# Substitutions in a nanobody directed at a bacterial flavin reductase-like protein

Target, a bacterial flavin reductase-like domain-containing protein: MVKNIDELNVNVFELFNKDWALLAAGSIGDYNAMTIGWGQLGTLWNKNVVTVFVKPVRCTHGFMDANEYFTVGFYPQEYRRDLTILGSKSGRDGDKIALTRLTPRAVVHGVTFAQAELTLICKKIYRHDMELANIPADAAKAYYAEEAPHTIYIGEVVGFVES

Starting nanobody (VHH): QVQLVESGGGLVQAGGSLRLSCAASGFTFDRYAIGWYRQAPGKEREFVAAIVLITGITYYADSVKGRFTISRDNAKNTVYLQMNSLKPEDTAVYYCAVKGPLEIVDSLNAEYWGQGTQVTVSS

A model of the two together, with the target as the first chain:
């Protein structure tokens, strides 16, 4: 059991890229979630933070902009296929959740899923739209030739829930 | 470096079948998906089918559901597109592409593209 987020012991280079996470914003009656494979954990302005990236074309982007808080949830490997569904299929995310074994659950300031091992509750403290001029040419060609660049969201970890 | 080589295209009569192959190298399969896309003359490139390599979950465009099947052979680092009940409107250059496993449907962005293989379906 993690008693303090400073005691978290993870390989950050696997946490998002291999294990993925669910990003959620909103409330139990009106939320959106998507699987993310990019993220950062660290320190900014002497706070423990999570950085996440969402393209403007994703439905979750509007929920991230509209809400002061977001959650980042991590799941046992048995839910990898459920996370694939939530990350790979376009369209409205609500219908996608019904295709999974994931059960929404209210937490302080937001929503997670009952199957999460750990959910970070994050207060947004910064957002910035990536600018193409600052993106290396190979990344711009690979990820942004036809879609606007990701918005960067940084949230202070203000709580967490373990299952 | 990532390399993608498509093969299996050709001329076939309507109602026939073809199997396309995408031989892939230079990346770790557990971080990627492979998709098939096609472009007919004068049209935009469009999504056909994709498979997430680590989970095996597949996706299909509505226009090909029930007729096309995507599969993988991880031992050979190869992805296949079995195309049955072909129609003249399936005529296109077919490309395979490597994408992150979470950005595959409806996105035309890809980290790497193959050179394409022509499929022509005569009536």
């Amino acid at each position: 059991m993690v008693k303090n987020i400073d005691e978290l012991n993870v390989n950050v280079f696997e946490l998002f890229n291999k294990d993925w996470a669910l990003l959620a914003a909103g409330s139990i009656g009106d939320y959106n979630a998507m699987t993310i494979g990019w993220g950062q954990l660290g320190t900014l302005w002497n706070k423990n933070v999570v950085t996440v990236f969402v393209k403007p074309v994703r439905c979750t982007h509007g929920f991230m902009d509209a809400n002061e808080y977001f959650t980042v949830g991590f799941y046992p490997q048995e839910y990898r296929r459920d996370l694939t569904i939530l990350g790979s299929k376009s369209g409205r995310d609500g219908d996608k959740i019904a295709l999974t074994r994931l059960t929404p659950r209210a937490v302080v300031h937001g929503v997670t899923f009952a199957q999460a091992e750990l959910t970070l509750i994050c207060k947004k403290i910064y957002r910035h739209d990536m600018e193409l001029a600052n993106i290396p040419a190979d990344a711009a060609k690979a990820y942004y030739a036809e879609e606007a660049p990701h918005t960067i969201y940084i949230g202070e970890v203000v709580g967490f829930v373990e299952s | 470096q990532v390399q993608l080589v498509e093969s299996g295209g050709g001329l076939v009569q309507a109602g026939g079948s073809l199997r396309l192959s995408c031989a892939a190298s230079g990346f770790t399969f557990d971080r990627y998906a492979i998709g098939w896309y096609r472009q007919a003359p004068g049209k935009e490139r469009e999504f056909v089918a994709a498979i997430v390599l680590i989970t095996g979950i597949t996706y299909y465009a509505d226009s090909v559901k029930g007729r096309f099947t995507i599969s993988r052979d991880n031992a050979k680092n190869t992805v296949y597109l079995q195309m049955n009940s072909l129609k003249p409107e399936d005529t296109a250059v077919y490309y395979c592409a490597v994408k992150g496993p979470l950005e595959i449907v409806d996105s035309l962005n890809a980290e790497y593209w193959g050179q394409g293989t022509q499929v022509t379906v005569s009536s």

Residues are numbered sequentially along each chain, without an antibody scheme. The site comprised the target's Trp20, Thr35, Ile36 and Lys55, a largely helical stretch from Arg80 to Ser88, and the segment around Tyr143. The nanobody reached it through CDR2 and CDR3. All structures and binding effects came from calculation, not experiment. Each mutant was compared with the template, the best design up to that point.

## Ile104→Tyr

Ile104→Tyr in CDR3 sharply reduced predicted binding. The isoleucine had only grazed the target's Ser88, and the mutant had no reliable pose. So marginal a contact did not explain the loss.

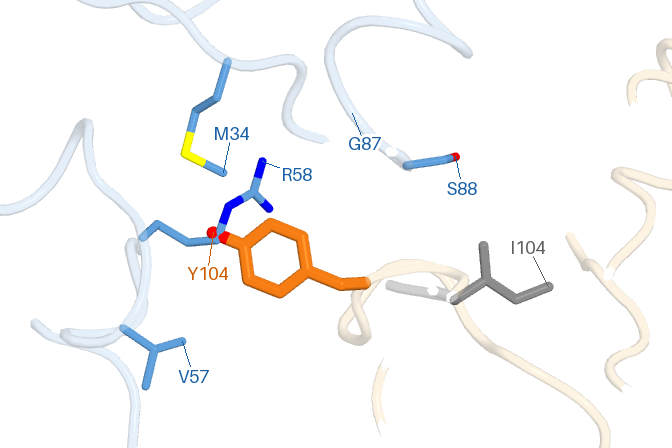
Ile104→Tyr laid onto the template's pose, with the old side chain gray, the new one orange and target residues, including Arg58 and Ser88, blue. In every panel, a dashed line is a polar contact in that particular model; the text counts only contacts that most of the models share.

## Ile57→Val and Ile104→Tyr

With Ile57→Val added to Ile104→Tyr, the mutant again ranked far below the template. Ile57 in CDR2 had rested against the target's Arg81 and Thr84. Shortening it did not restore a credible pose.

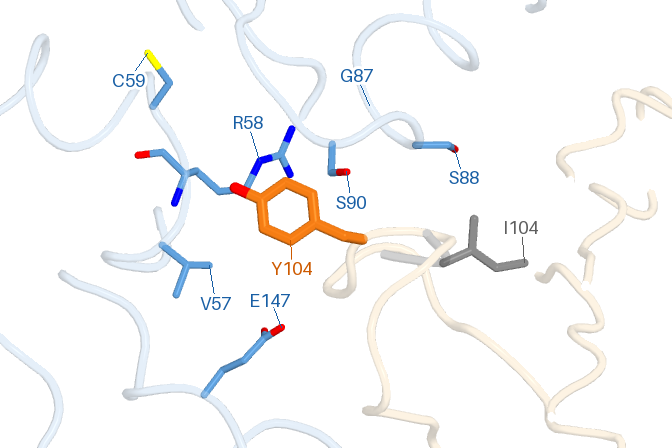
Ile104→Tyr laid onto the template's pose, near target Val57, Arg58 and Ser88.

## Asp30→Ile, Leu102→Ile and Asn109→Lys

Together, Asp30→Ile, Leu102→Ile and Asn109→Lys were predicted to impair binding severely. Asp30 in CDR1 had no stable contact, but in CDR3 Leu102 had packed against the target's Trp20, Thr35, Ile36 and Gly87, and Asn109 had hydrogen-bonded to the target backbone. Either CDR3 change might have cost the mutant its defined pose.

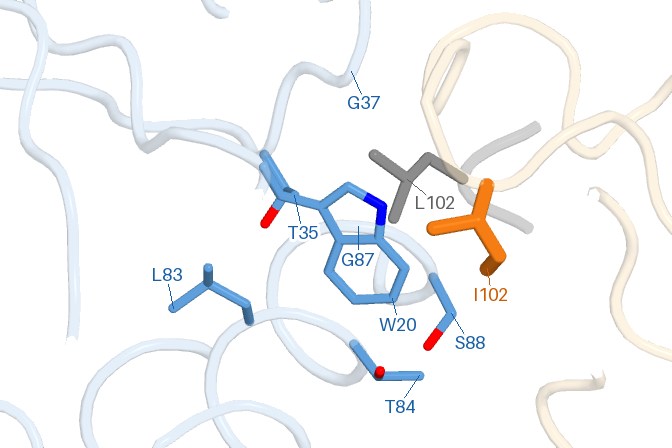
Leu102→Ile among target Trp20, Thr35 and Gly87.

## Gly56→Asp

Gly56→Asp left predicted binding essentially unchanged. This CDR2 glycine had no lasting contact, and the aspartate merely brushed the target's Arg81, forming no salt bridge. The template was retained.

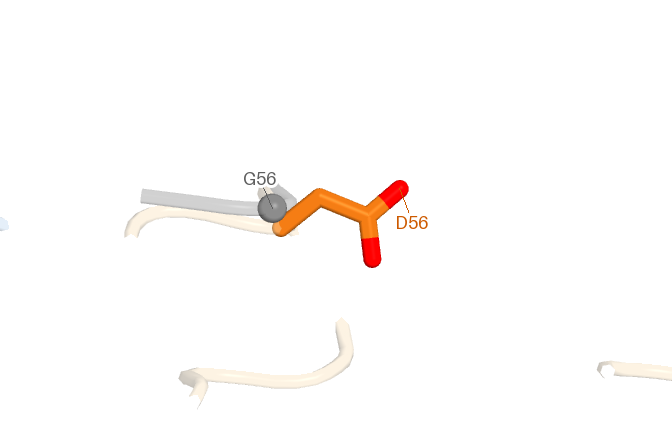
Gly56→Asp, with no target residue close enough to be drawn.

## Ile57→Leu, Pro101→Gly and Ser107→Thr

The modelled interaction became much weaker with Ile57→Leu, Pro101→Gly and Ser107→Thr. Ile57 had lain against the target's Arg81 and Thr84, and Pro101 against Trp20, while Ser107 only skimmed Glu147. The mutant could not be placed reliably. Exchanging rigid proline for glycine may have loosened CDR3, although that substitution was not isolated.

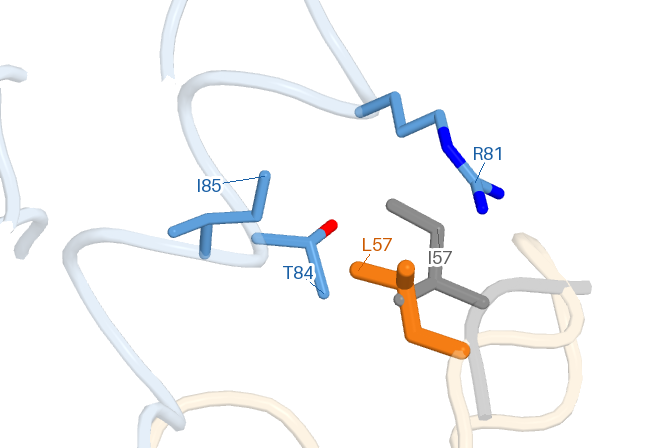
Ile57→Leu beside target Arg81, Thr84 and Ile85.

## Asn109→Lys

Asn109→Lys alone greatly reduced predicted binding. The asparagine had hydrogen-bonded to the backbone of the target's Tyr143, Ala145 and Glu146, and no dependable pose survived its replacement. Long, flexible lysine probably could not reproduce the geometry of the short amide, despite the acidic target residues nearby.

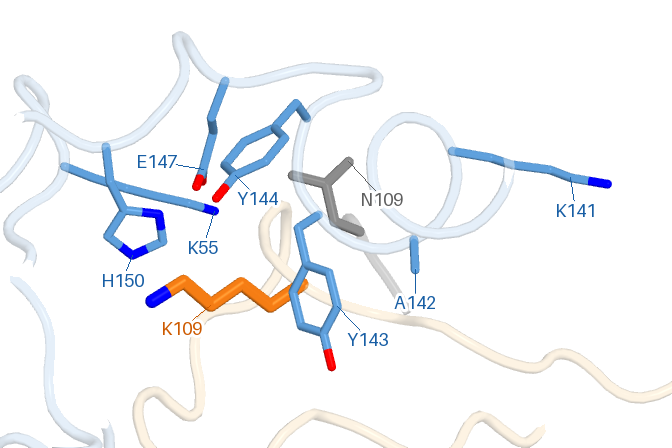
Asn109→Lys laid onto the template's pose, near target Tyr143, Tyr144 and Glu147.

## Arg31→Ala

Arg31→Ala in CDR1 ranked lower than the template. The arginine had scarcely reached the target's Asn17. In the mutant the pose shifted, bringing Ala31 against the target's Arg81, with a backbone hydrogen bond to Thr84, while the binder's Tyr59 lost its packing against Ser88. The new contacts apparently did not compensate for the displacement.

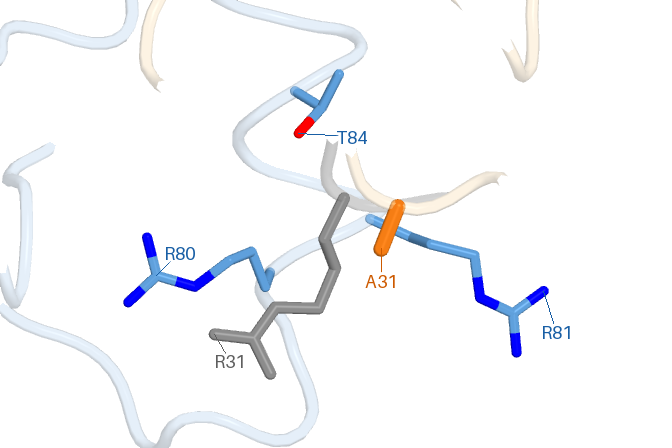
Arg31→Ala with the old binder laid onto the new pose, near target Arg80, Arg81 and Thr84.

## Gly56→Asp and Glu111→Gln

Predicted binding was improved by Gly56→Asp with Glu111→Gln, and this mutant became the template. Asp56 made no persistent contact. Gln111 in CDR3 kept the glutamate's packing against the target's Ala142 and Tyr143, though without the hydrogen bond to Tyr143 in this model. The binder's Ser107 gained a hydrogen bond to Glu147, and Asn109 gained packing against Glu146.

Since Gly56→Asp alone had been neutral, the glutamine was the likelier contributor, perhaps because it removed a negative charge from a loop facing those two target glutamates.

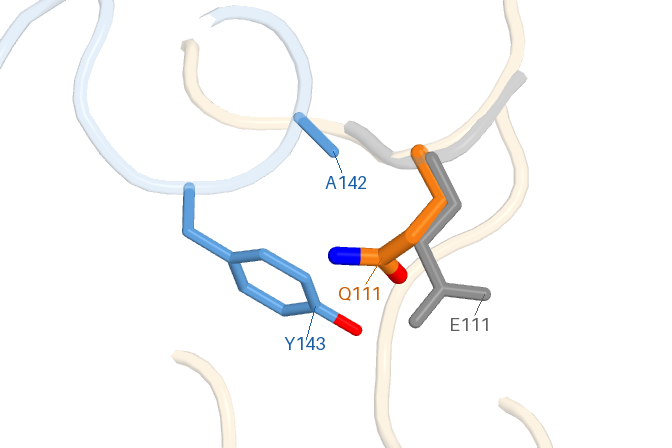
Glu111→Gln beside target Ala142 and Tyr143.

## Ile57→Leu, Tyr59→Asp and Leu102→Lys

The mutant carrying Ile57→Leu, Tyr59→Asp and Leu102→Lys ranked far lower. It had no convincing pose, and all three original residues had made contacts: Ile57 with the target's Arg81 and Thr84, Tyr59 in CDR2 with Ser88 and Lys89, and Leu102 with the patch around Trp20. Placing a charge against that largely nonpolar patch was one plausible cause.

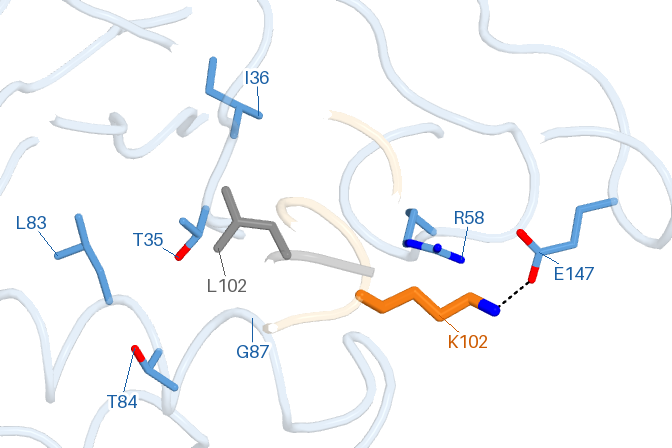
Leu102→Lys near target Thr35, Ile36 and Arg58.

## Leu102→Tyr and Val105→Pro

Leu102→Tyr with Val105→Pro made the modelled interaction far weaker. Val105 in CDR3 had shared a main-chain hydrogen bond with the target's Ser88. Proline lacks a backbone NH and restricts loop geometry, while tyrosine may have fitted poorly in the leucine's place by the target's Trp20. No reliable pose remained to distinguish these explanations.

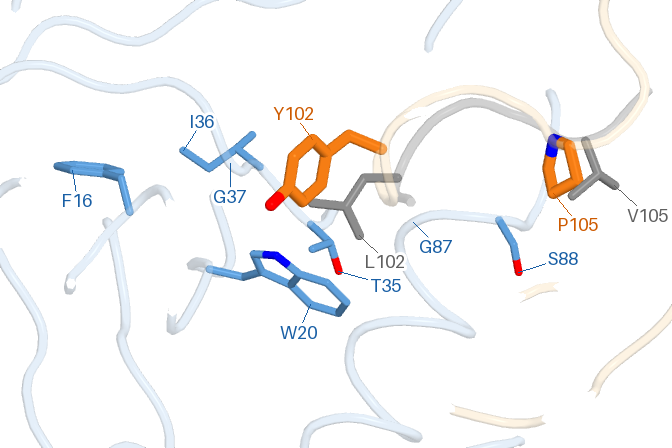
Leu102→Tyr and Val105→Pro near target Trp20, Ile36 and Ser88.

## Leu102→Thr and Glu103→Arg

A large reduction in predicted binding followed Leu102→Thr with Glu103→Arg, and the pose became uncertain. Threonine offered less nonpolar surface than leucine for the target's Trp20 and Ile36. Glu103 only lightly touched the target's Lys55 in this template, but had formed a salt bridge with it initially, so arginine may have been repelled.

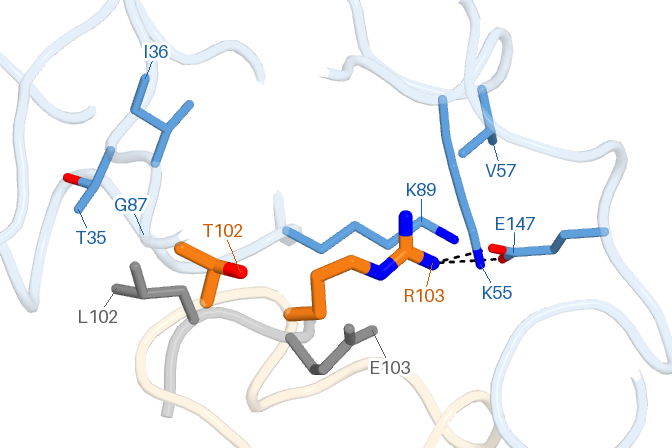
Leu102→Thr and Glu103→Arg near target Thr35, Ile36 and Lys55.

## Ile57→Val

Ile57→Val by itself was predicted to improve binding and was carried forward. Valine, one carbon smaller but still β-branched, packed against the same target residues, Arg81 and Thr84. The unchanged contacts did not account for the gain.

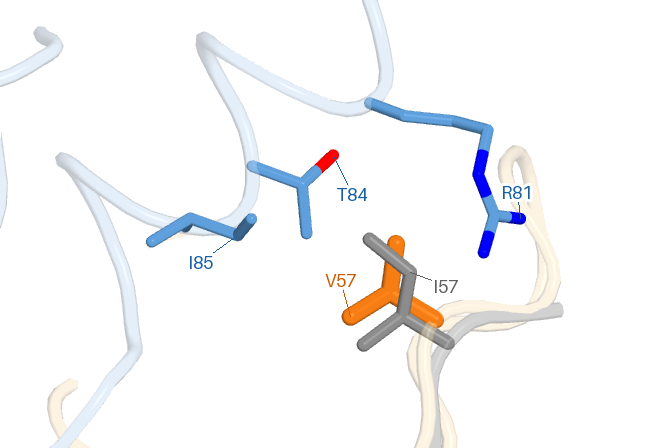
Ile57→Val beside target Arg81, Thr84 and Ile85.

## Asp56→Asn, Tyr59→Arg and Leu108→Ile

Combining Asp56→Asn, Tyr59→Arg and Leu108→Ile strongly reduced predicted binding. Asp56 and Leu108 had been peripheral, whereas Tyr59 had hydrogen-bonded to the target's Ser88 and Thr84 backbone and packed against Ser88 and Lys89. Replacing its ring with a positive charge beside that lysine was the likeliest, though unisolated, reason that no trustworthy pose emerged.

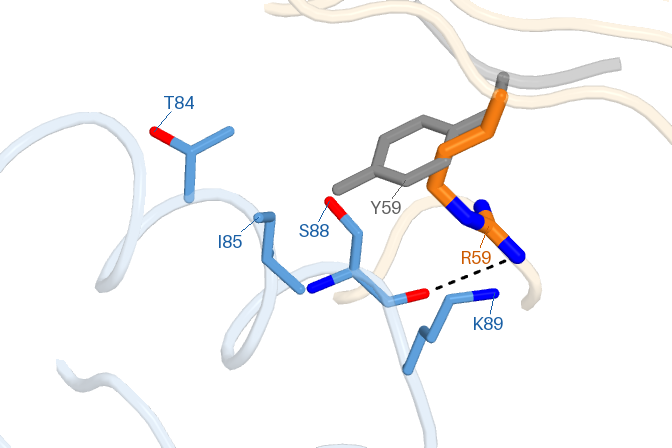
Tyr59→Arg near target Thr84, Ser88 and Lys89.

## Ala33→Ser, Ile104→Tyr and Val105→His

With Ala33→Ser, Ile104→Tyr and Val105→His, the modelled interaction grew stronger, and the mutant became the template. Position 33 in CDR1 made no regular contact before or after. Ile104 had packed against the target's Arg58 and Ser88, whereas Tyr104 hydrogen-bonded to Arg58 and lay against Arg58, Lys89 and Ser90. His105 kept the main-chain bond to the target's Ser88, added hydrogen bonds to the backbone of Ser88 and Ser90, and packed against Lys89 and Ser90. The binder's Thr55 also gained contact with Thr84.

Polar rings can both pack and hydrogen-bond, which may have suited this polar target loop. Tyr104 had accompanied large predicted losses in the starting sequence, so its effect seemed to depend on context, possibly on His105. No single substitution could be credited.

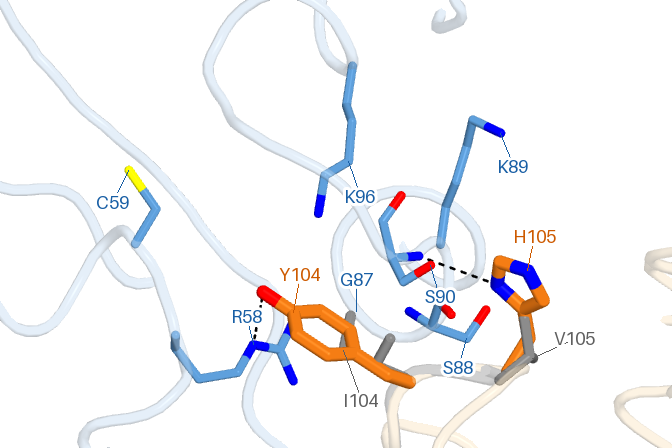
Ile104→Tyr and Val105→His near target Arg58, Ser88, Lys89 and Ser90.

## Asp106→Tyr

Asp106→Tyr in CDR3 was predicted to impair binding greatly. The aspartate had hydrogen-bonded to the target's Ser90, but the tyrosine found no stable partner. The binder's Leu102 and Tyr104 lost their hydrogen bonds to Arg58, and Thr55 its packing against Arg81. New contacts from Arg31 to the target's Asn17 and from Leu108 to Glu146 did not compensate, suggesting that Asp106 had helped to position the loop.

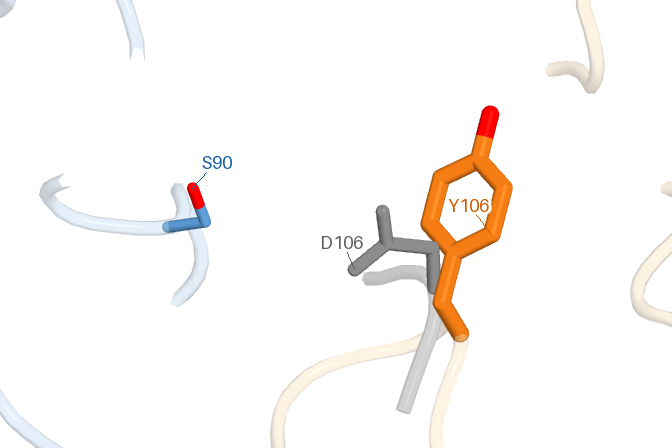
Asp106→Tyr near target Ser90.

## Tyr59→Trp, Pro101→Thr and Gln111→Tyr

The mutant with Tyr59→Trp, Pro101→Thr and Gln111→Tyr ranked lower. Trp59 kept the hydrogen bond to the target's Ser88 and packed against Ile85 and Lys89, but lost the bond to the Lys89 backbone. Thr101 still met the target's Trp20. Tyr111 preserved the contacts with Ala142 and Tyr143 and added a backbone hydrogen bond to Lys141.

Elsewhere, the binder's Thr55 exchanged packing against Arg81 and Thr84 for Trp20, and Ser107 lost its bond to Glu147. These losses may have outweighed the gains, which included packing of Glu103 against the target's Tyr143 and Tyr104 against the target's Val57.

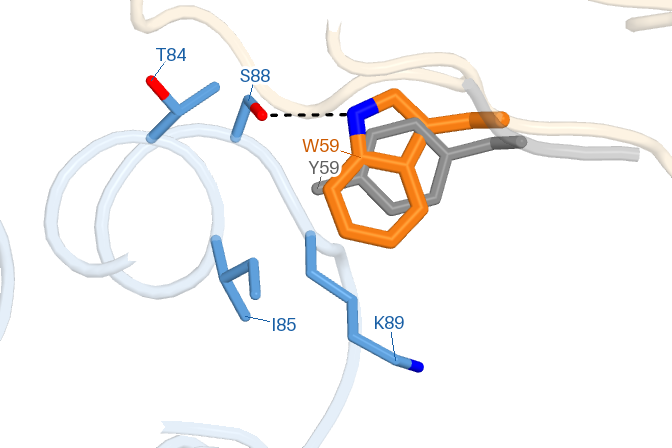
Tyr59→Trp near target Ile85, Ser88 and Lys89.

## The final design and the preferences of the site

The best design carried Ala33→Ser, Gly56→Asp, Ile57→Val, Ile104→Tyr, Val105→His and Glu111→Gln. It ranked far above the starting nanobody, and its interface was predicted with confidence.

Final nanobody: QVQLVESGGGLVQAGGSLRLSCAASGFTFDRYSIGWYRQAPGKEREFVAAIVLITDVTYYADSVKGRFTISRDNAKNTVYLQMNSLKPEDTAVYYCAVKGPLEYHDSLNAQYWGQGTQVTVSS

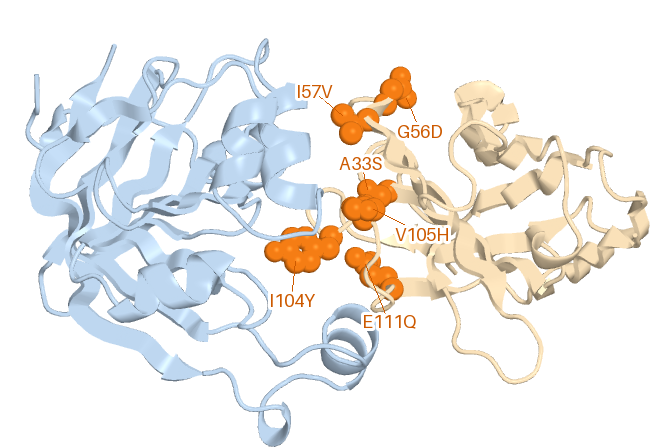
The whole final complex, with the target pale blue, the binder pale orange and side chains that differ from the start as orange spheres.

In CDR2, the predictions favored compact Thr55 and Val57 against the target's Arg81 and Thr84, and the hydrogen-bonding ring of Tyr59 at Ser88 and Lys89. In CDR3, they favored nonpolar Pro101 and Leu102 against the target's Trp20, and acidic Glu103 opposite Lys55. The polar rings of Tyr104 and His105, taken together, suited the target's Arg58 and Ser88 to Ser90, with Asp106 bonding to Ser90. Neutral polar Ser107, Asn109 and Gln111 held the target segment from Ala142 to Glu147.

The predictions most clearly disfavored lysine at binder position 109 and tyrosine at 106, as well as Tyr104 alone in the starting sequence and, less strongly, alanine at 31. Charges at 59, replacements of Pro101 or Leu102, arginine at 103 and proline at 105 also appeared best avoided, although these were only tested in combination.